A tryptophan sitting in a loop, in a site otherwise rich in phenylalanines, is the landmark of this target, a DUF192 domain-containing protein from Bacillaceae.

Target sequence: MKERNILIPYQIKKADSFFKRLKGLMFRKEPLKDEGLWIIPCNAVHMFFMKFPIDVVLLNEQHKVIEMHHSLKPWKMTKPQKAAYSTLELPAGAIEMLDIQIGNRILCQNQQGKVG

The starting design was a 94-residue minibinder: EVDLSKLELLGEPDVIEILDDGTVAVIFAWPARDESGKTGYAVVIVTKDMLFIAFFPDGQDDPSSYSSDEKILEALGISVDALRRRLEEFAASQ

In silico complex, binder last:
């Protein structure tokens, strides 16, 4: 597995409180487009009250990809991943489009060019 | 997996009102303890169409159990009608 840095080209919002993490993208009608949600701390994702699928990437503390879910459907959830420190929720298809692979390091821009 | 009907509610709920993209919902989150002694939140989400209950143990974002069975709320001493009234009051204020 080859280590690469992947810069996420989307606007990424951060969910870092219990209620922000719980709410996530619930009740949103429109699919994600050029945006995503970084949930921290987090080792599992639920899709309760979701209206569209998303791609999900689980990251360790070094922001390296340790688990991925393509097009995770509404009302599904992932099992807890003990090594995960955070998760990144992306538009469906983003993992393939950006060629994200296990072991890649994810760099996010957070408001005006910040990276994680 | 946790038996939701045996949760111990440890106080009053936090109440979160949601108006998002035309959807009206209210979230009630009680601090709670499961029958094994693990603490977390008992969360009830109410919309006009459904009611959902789950237990979220401290330190994890996935629920250990969830259900849409209203009888679970009765077992916990929670009035379903009171929760629905709270939703109706919020909806009317919009």
């Amino acid at each position: 597995m080859k280590e690469r840095n992947i810069l996420i080209p989307y606007q990424i919002k951060k969910a870092d409180s219990f209620f922000k993490r719980l709410k996530g993208l619930m009740f949103r009608k429109e699919p994600l487009k050029d945006e995503g949600l970084w949930i921290i701390p987090c080792n599992a994702v639920h899709m309760f009250f979701m209206k569209f699928p998303i791609d999900v990437v689980l990251l360790n503390e070094q922001h390296k990809v340790i688990e991925m879910h393509h097009s995770l459907k509404p009302w599904k959830m992932t099992k807890p991943q003990k090594a995960a420190y955070s998760t990144l929720e992306l538009p469906a298809g983003a993992i393939e489009m950006l060629d994200i692979q296990i072991g890649n390091r994810i760099l996010c821009q957070n408001q005006q060019g910040k990276v994680g | 997996e946790v038996d939701l009907s045996k949760l111990e509610l440890l106080g009053e709920p936090d109440v979160i009102e949601i108006l998002d993209d035309g959807t009206v919902a209210v979230i009630f989150a009680w601090p709670a303890r499961d029958e094994s002694g693990k603490t977390g939140y008992a969360v009830v989400i109410v919309t006009k169409d459904m009611l959902f209950i789950a237990f979220f143990p401290d330190g994890q974002d996935d629920p250990s159990s969830y259900s849409s069975d209203e009888k679970i709320l009765e077992a916990l001493g929670i009035s379903v009608d009171a929760l629905r009234r709270r939703l109706e009051e919020f909806a009317a204020s919009q």

Every structure and binding outcome here was computed, and none was measured. Each mutant was made from the best design so far, which I'll call the incumbent.

## Mutant 1: A25F

The A25F variant was predicted to leave the binder less able to bind the target. This swap put a bulky ring in place of a methyl group on the binder's second strand. Neither the start nor the mutant could be placed on the target with confidence, so there were no reliable contacts to explain the drop.

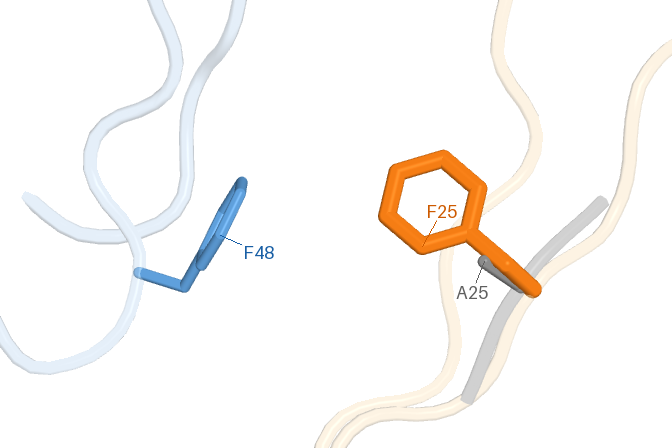
A25F near target F48, with the old binder laid onto the new pose; in the close-ups, old side chains are gray, new ones orange and target residues blue. Each close-up shows one of several predicted models, with close polar atoms joined by dashes; some don't hold up in repeat predictions, and the text doesn't count them.

## Mutant 2: V43R and Y66Q

With V43R and Y66Q, predicted binding went down. The binder traded a small hydrophobic residue on strand 3 for a long, charged one, and an aromatic ring on strand 5 for an amide. Losing nonpolar surface may have hurt, but the docking remained uncertain and neither swap was tested alone.

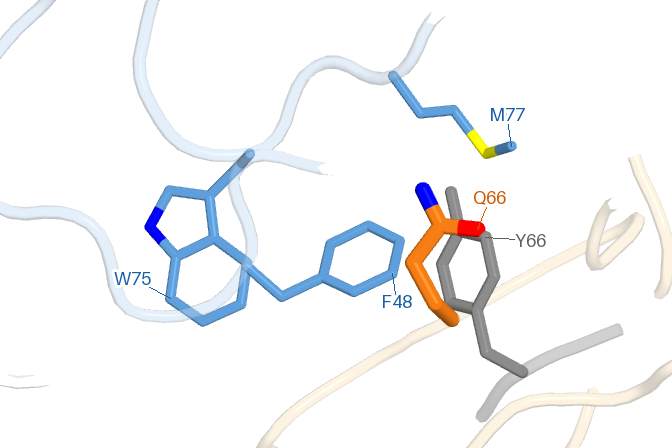
Y66Q with target F48, W75 and M77.

## Mutant 3: I18Y and D20G

In the model, I18Y with D20G left the binder holding the target less tightly. Both swaps fell on strand 1, one adding a ring and the other removing an acidic side chain. Glycine often destabilizes a strand, though without a trustworthy complex before or after, that explanation was only a guess.

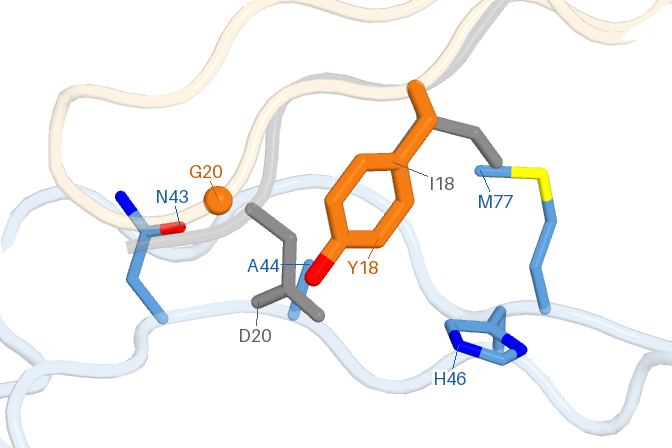
I18Y and D20G with target N43, A44, H46 and M77, the old binder laid onto the new pose.

## Mutant 4: F56H

The F56H variant was expected to be less able to bind. Histidine kept a ring on the binder's fourth strand but made it smaller and more polar. Once again no dependable binding mode emerged to show why that mattered, and the start remained the incumbent.

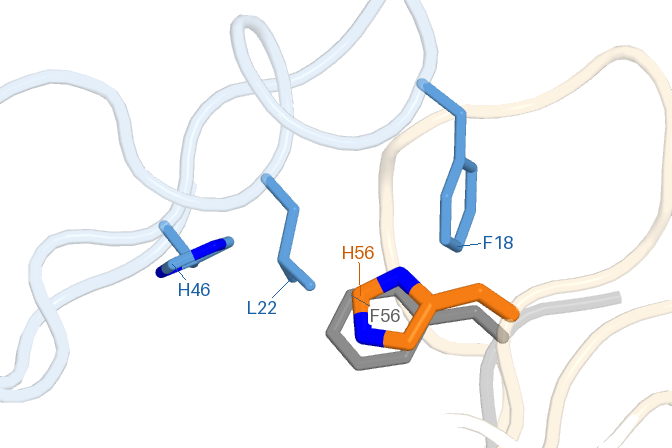
F56H with target F18, L22 and H46.

## Mutant 5: I16E

What happened to computed binding with I16E was that it rose sharply. The binder now took up a well-defined position, with its new E16 on strand 1 lying against F19 in a target helix.

Glutamate can rest its methylenes on a ring while leaving its charge in water. It formed no salt bridge with the target, however, and this contact alone hardly explained so large a gain. I16E was carried forward.

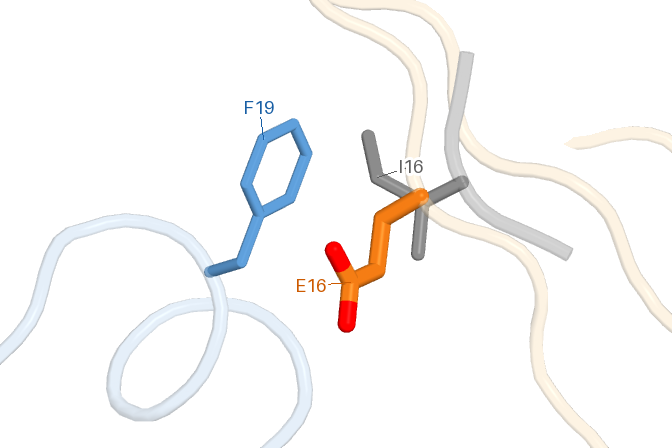
I16E beside target F19.

## Mutant 6: E16F and D61N

By prediction, E16F with D61N left the binder binding about as tightly. Binder F16 still met target F19. In a binder loop, D61 had touched target C42 and A44 and hydrogen-bonded to the backbone of target N43, whereas N61 touched target R21 and C42 without that bond. Elsewhere, binder D14 and I27 lost contact with target F19, and binder D20 stopped packing against target K23.

Unless the swaps offset each other, binder position 16 did not strictly need a charge. Neither was kept.

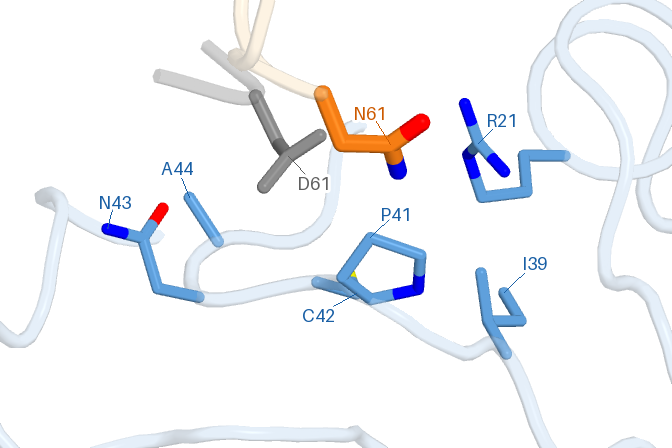
D61N with target R21, C42, N43, A44 and their neighbors.

## Mutant 7: T23I

The T23I variant was modelled as far less able to bind. Binder T23, on strand 2, had rested against target F27, and after the swap the complex could no longer be placed reliably. Isoleucine keeps threonine's branching but replaces the hydroxyl with an ethyl group, so the position may need something small, something polar, or both.

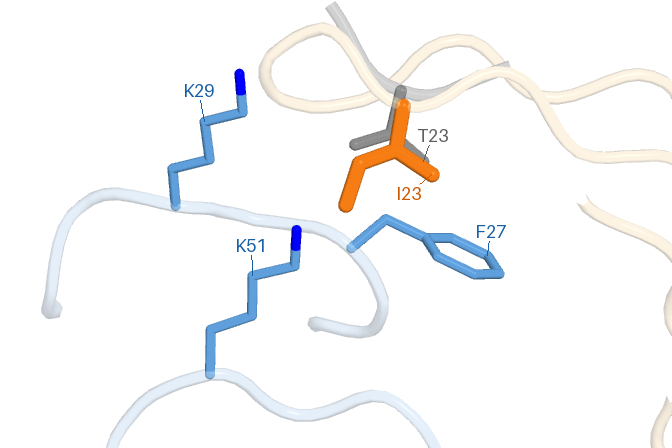
T23I laid onto the earlier design's pose, with target F27, K29 and K51.

## Mutant 8: D61A

With D61A, predicted binding more or less stayed put. Alanine kept the contact with target C42 but gave up target A44 and the hydrogen bond to the target's N43 backbone. Meanwhile binder T23 gained a hydrogen bond to target K51, and binder V43 picked up target F18 as binder A29 lost it.

The aspartate's contacts therefore looked either dispensable or easily compensated. The incumbent stayed as it was.

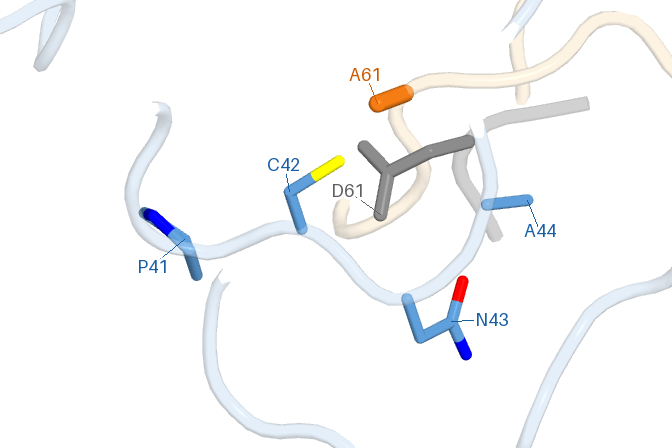
D61A with target P41, C42, N43 and A44.

## Mutant 9: D20F

In the prediction, D20F left the binder binding much less tightly. Binder D20, on strand 1, had lain against target K23 and formed a salt bridge with it. Phenylalanine cannot supply that opposite charge, and the mutant had no convincing docked arrangement. The lost charge pair was a plausible cause, as was the added bulk.

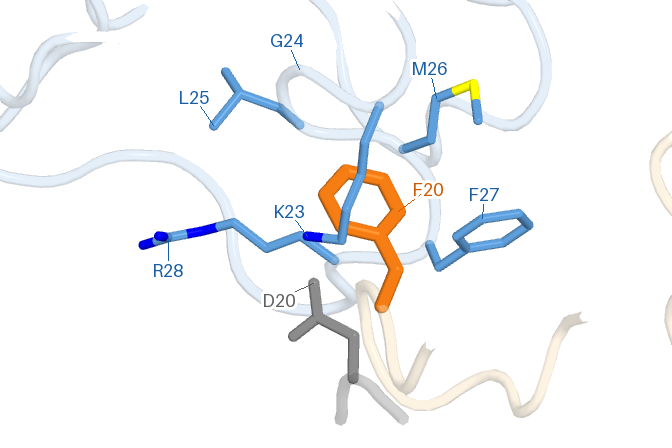
D20F laid onto the earlier design's pose, with target residues K23 through R28.

## Mutant 10: F52S

The F52S variant was computed to be far less able to bind. From strand 4, binder F52 had nestled against the target's aromatic cluster of F48, F49 and W75. With serine there, the binding mode became uncertain. A short, polar side chain presumably left those rings without the hydrophobic partner they needed.

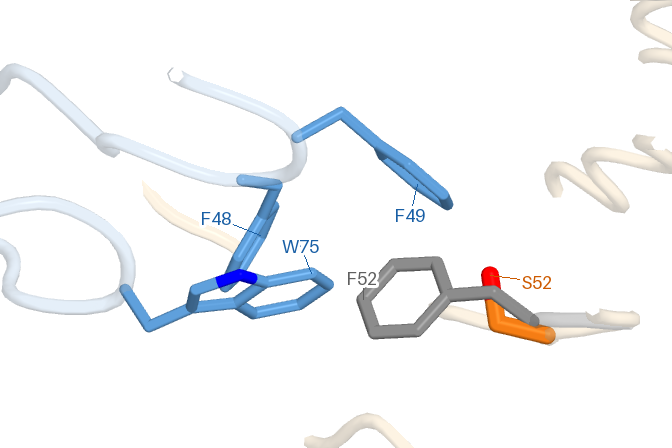
F52S laid onto the earlier design's pose, with target F48, F49 and W75.

## Mutant 11: T23R

With T23R, modelled binding fell steeply. Where binder T23 had sat against target F27, arginine left no reliable complex to inspect. Repulsion from nearby target K29 and K51 could have contributed, but uncharged isoleucine had fared badly too. The simpler inference from both was that this spot has little room for anything larger than threonine.

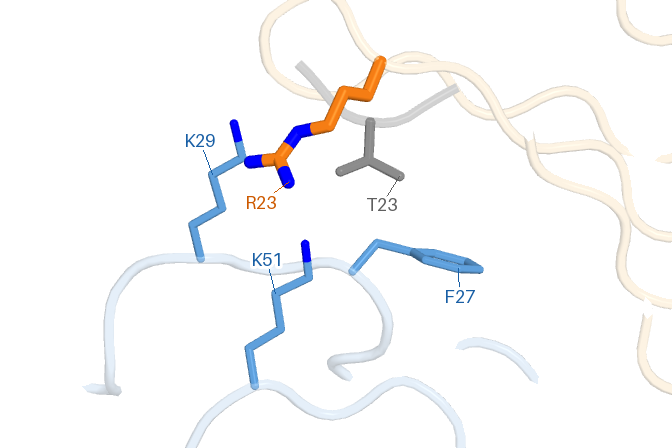
T23R laid onto the earlier design's pose, with target F27, K29 and K51.

## Mutant 12: I18M

I18M was predicted to leave the binder binding less tightly. On strand 1, methionine reached the same target residues as isoleucine, K23 and F27, although binder D20 lost its packing against target K23. The stiffer, branched isoleucine may have supported this patch better than a flexible chain did. The incumbent still carried only I16E.

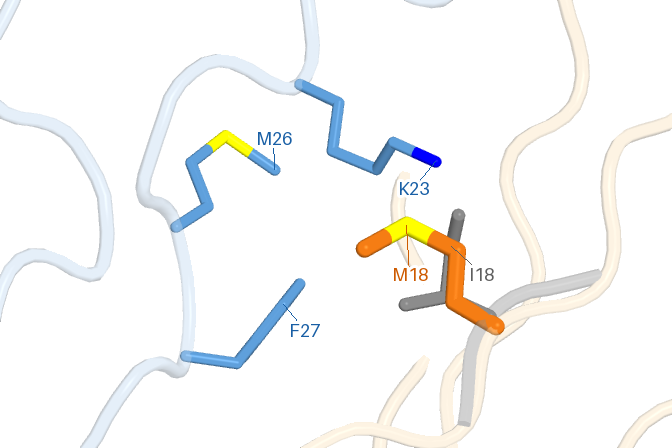
I18M with target K23, M26 and F27.

## Mutant 13: D20E

The D20E variant was expected to leave the binder better able to bind. Binder E20 preserved the salt bridge with target K23, and its packing shifted from that lysine to target F27 and R28.

The extra methylene apparently let it reach further along the target without giving up the charge pair. Read alongside D20F, this suggested that added size was welcome when it was flexible and acidic. D20E joined the incumbent.

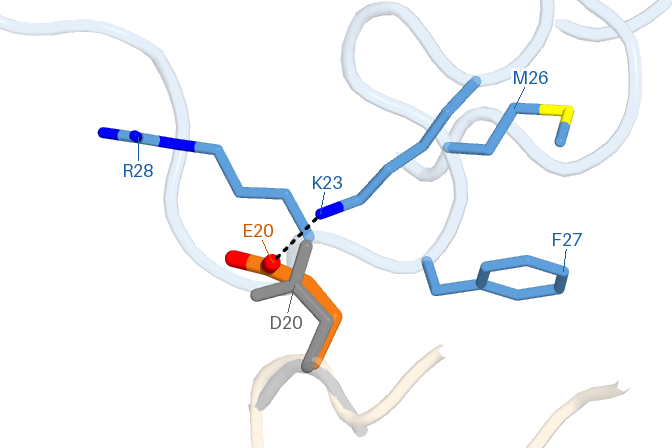
D20E with target K23, M26, F27 and R28.

## Mutant 14: F52L

What happened to predicted binding with F52L was that it went up. Leucine contacted target F48, F49 and W75, just as phenylalanine had, so the list of partners did not explain the gain. Perhaps leucine fitted among the rings more comfortably while still supplying the hydrophobic bulk that serine lacked. This swap was kept as well.

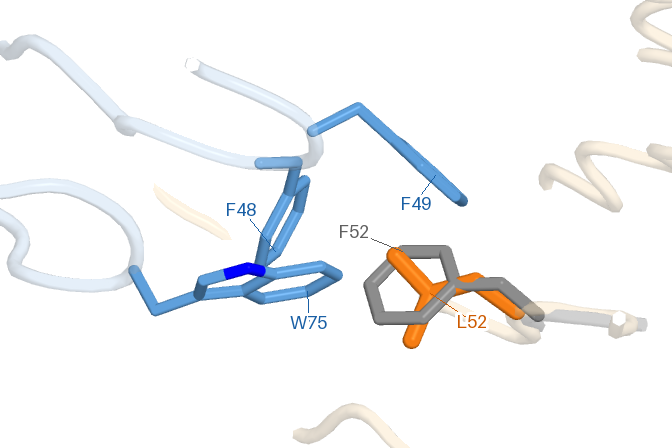
F52L with target F48, F49 and W75.

## Mutant 15: F56M and P63V

As modelled, F56M with P63V left the binder binding about as tightly. On strand 4, binder position 56 kept target L22 and exchanged target H46 for F18. In the loop, binder V63 kept target F48 but lost the proline's contact with target M77.

Nearby, binder D61 gained a salt bridge with target R21 while losing its hydrogen bonds to target N43 and its contact with target A44. Gains and losses may have cancelled, and the pair was not carried forward.

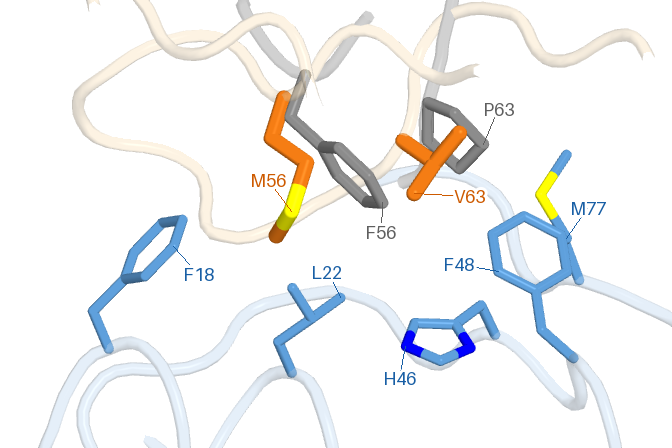
F56M and P63V with target F18, L22, H46, F48 and M77.

## Mutant 16: E16D and D62A

The variant with E16D and D62A was predicted to be better able to bind. The shorter acid at binder position 16 still lay against target F19. In the binder loop, D62 had touched target A44 and P80, while A62 touched only P80.

Neither position gained a partner, so the contacts left the improvement unexplained. Removing a charge beside binder D61 might have made the loop easier to bury, but neither swap could be credited separately. Both entered the incumbent.

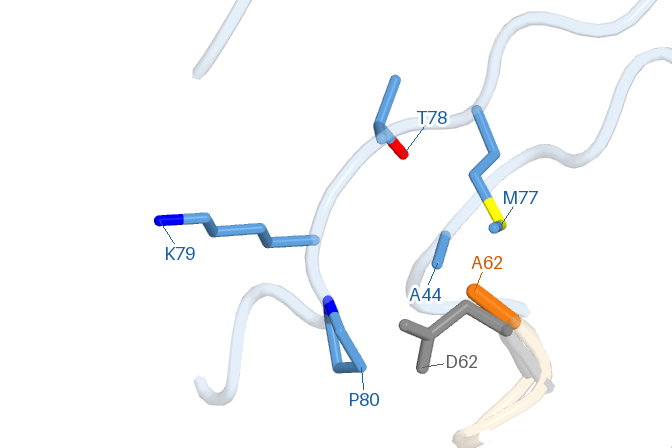
D62A with target A44, M77, T78, K79 and P80.

## Mutant 17: D14A and L52F

With D14A and L52F, computed binding stayed roughly where it was. Binder A14, on strand 1, kept the aspartate's contact with target F19, and the restored binder F52 met target F48, F49 and W75 as leucine had. Elsewhere, binder E20 lost its salt bridge with target K23, and binder T47 lost contact with target F49.

Since leucine had earlier beaten phenylalanine, D14A may have offset a cost of the reversal, but it was never tried alone. Neither swap was kept.

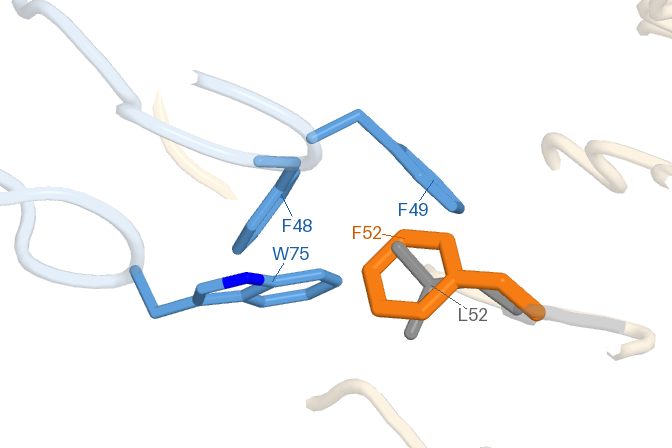
L52F with target F48, F49 and W75.

## The overall result

The best design was mutant 16, which differed from the start by I16D, D20E, F52L and D62A. It was predicted to bind far better than the start, through a confidently modelled interface.

Its sequence: EVDLSKLELLGEPDVDEILEDGTVAVIFAWPARDESGKTGYAVVIVTKDMLLIAFFPDGQDAPSSYSSDEKILEALGISVDALRRRLEEFAASQ

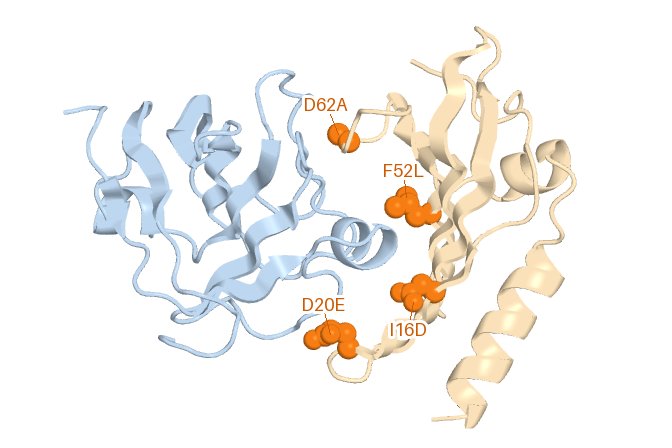
The whole final complex, with the target pale blue, the binder pale orange and the side chains that differ from the start as orange spheres.

## What this target wants

The predictions favored a largely hydrophobic sheet face laid across the target's aromatic residues. Binder position 52 needed a substantial nonpolar side chain against target F48, F49 and W75, with leucine ahead of phenylalanine in the direct comparison. Binder I45, T47, M50, P63 and Y66 also lined that cluster, while binder I27, A29, Y41, V43 and F56 covered the helical patch of target F18, F19 and L22. Most of those supporting positions were never varied alone.

Around target K23 and F27, the models preferred isoleucine at binder position 18, threonine at 23 and an acid at 20, ideally glutamate. At binder position 16, facing target F19, glutamate did far better than isoleucine, and aspartate and phenylalanine were both accommodated in double mutants. The binder loop was more forgiving: D61 could give up its side-chain hydrogen bond at little predicted cost, and the best design had alanine at 62.

The swaps that the predictions most strongly disfavored on the binder were serine at 52, phenylalanine in place of the acid at 20, and a larger residue at 23, whether greasy or charged.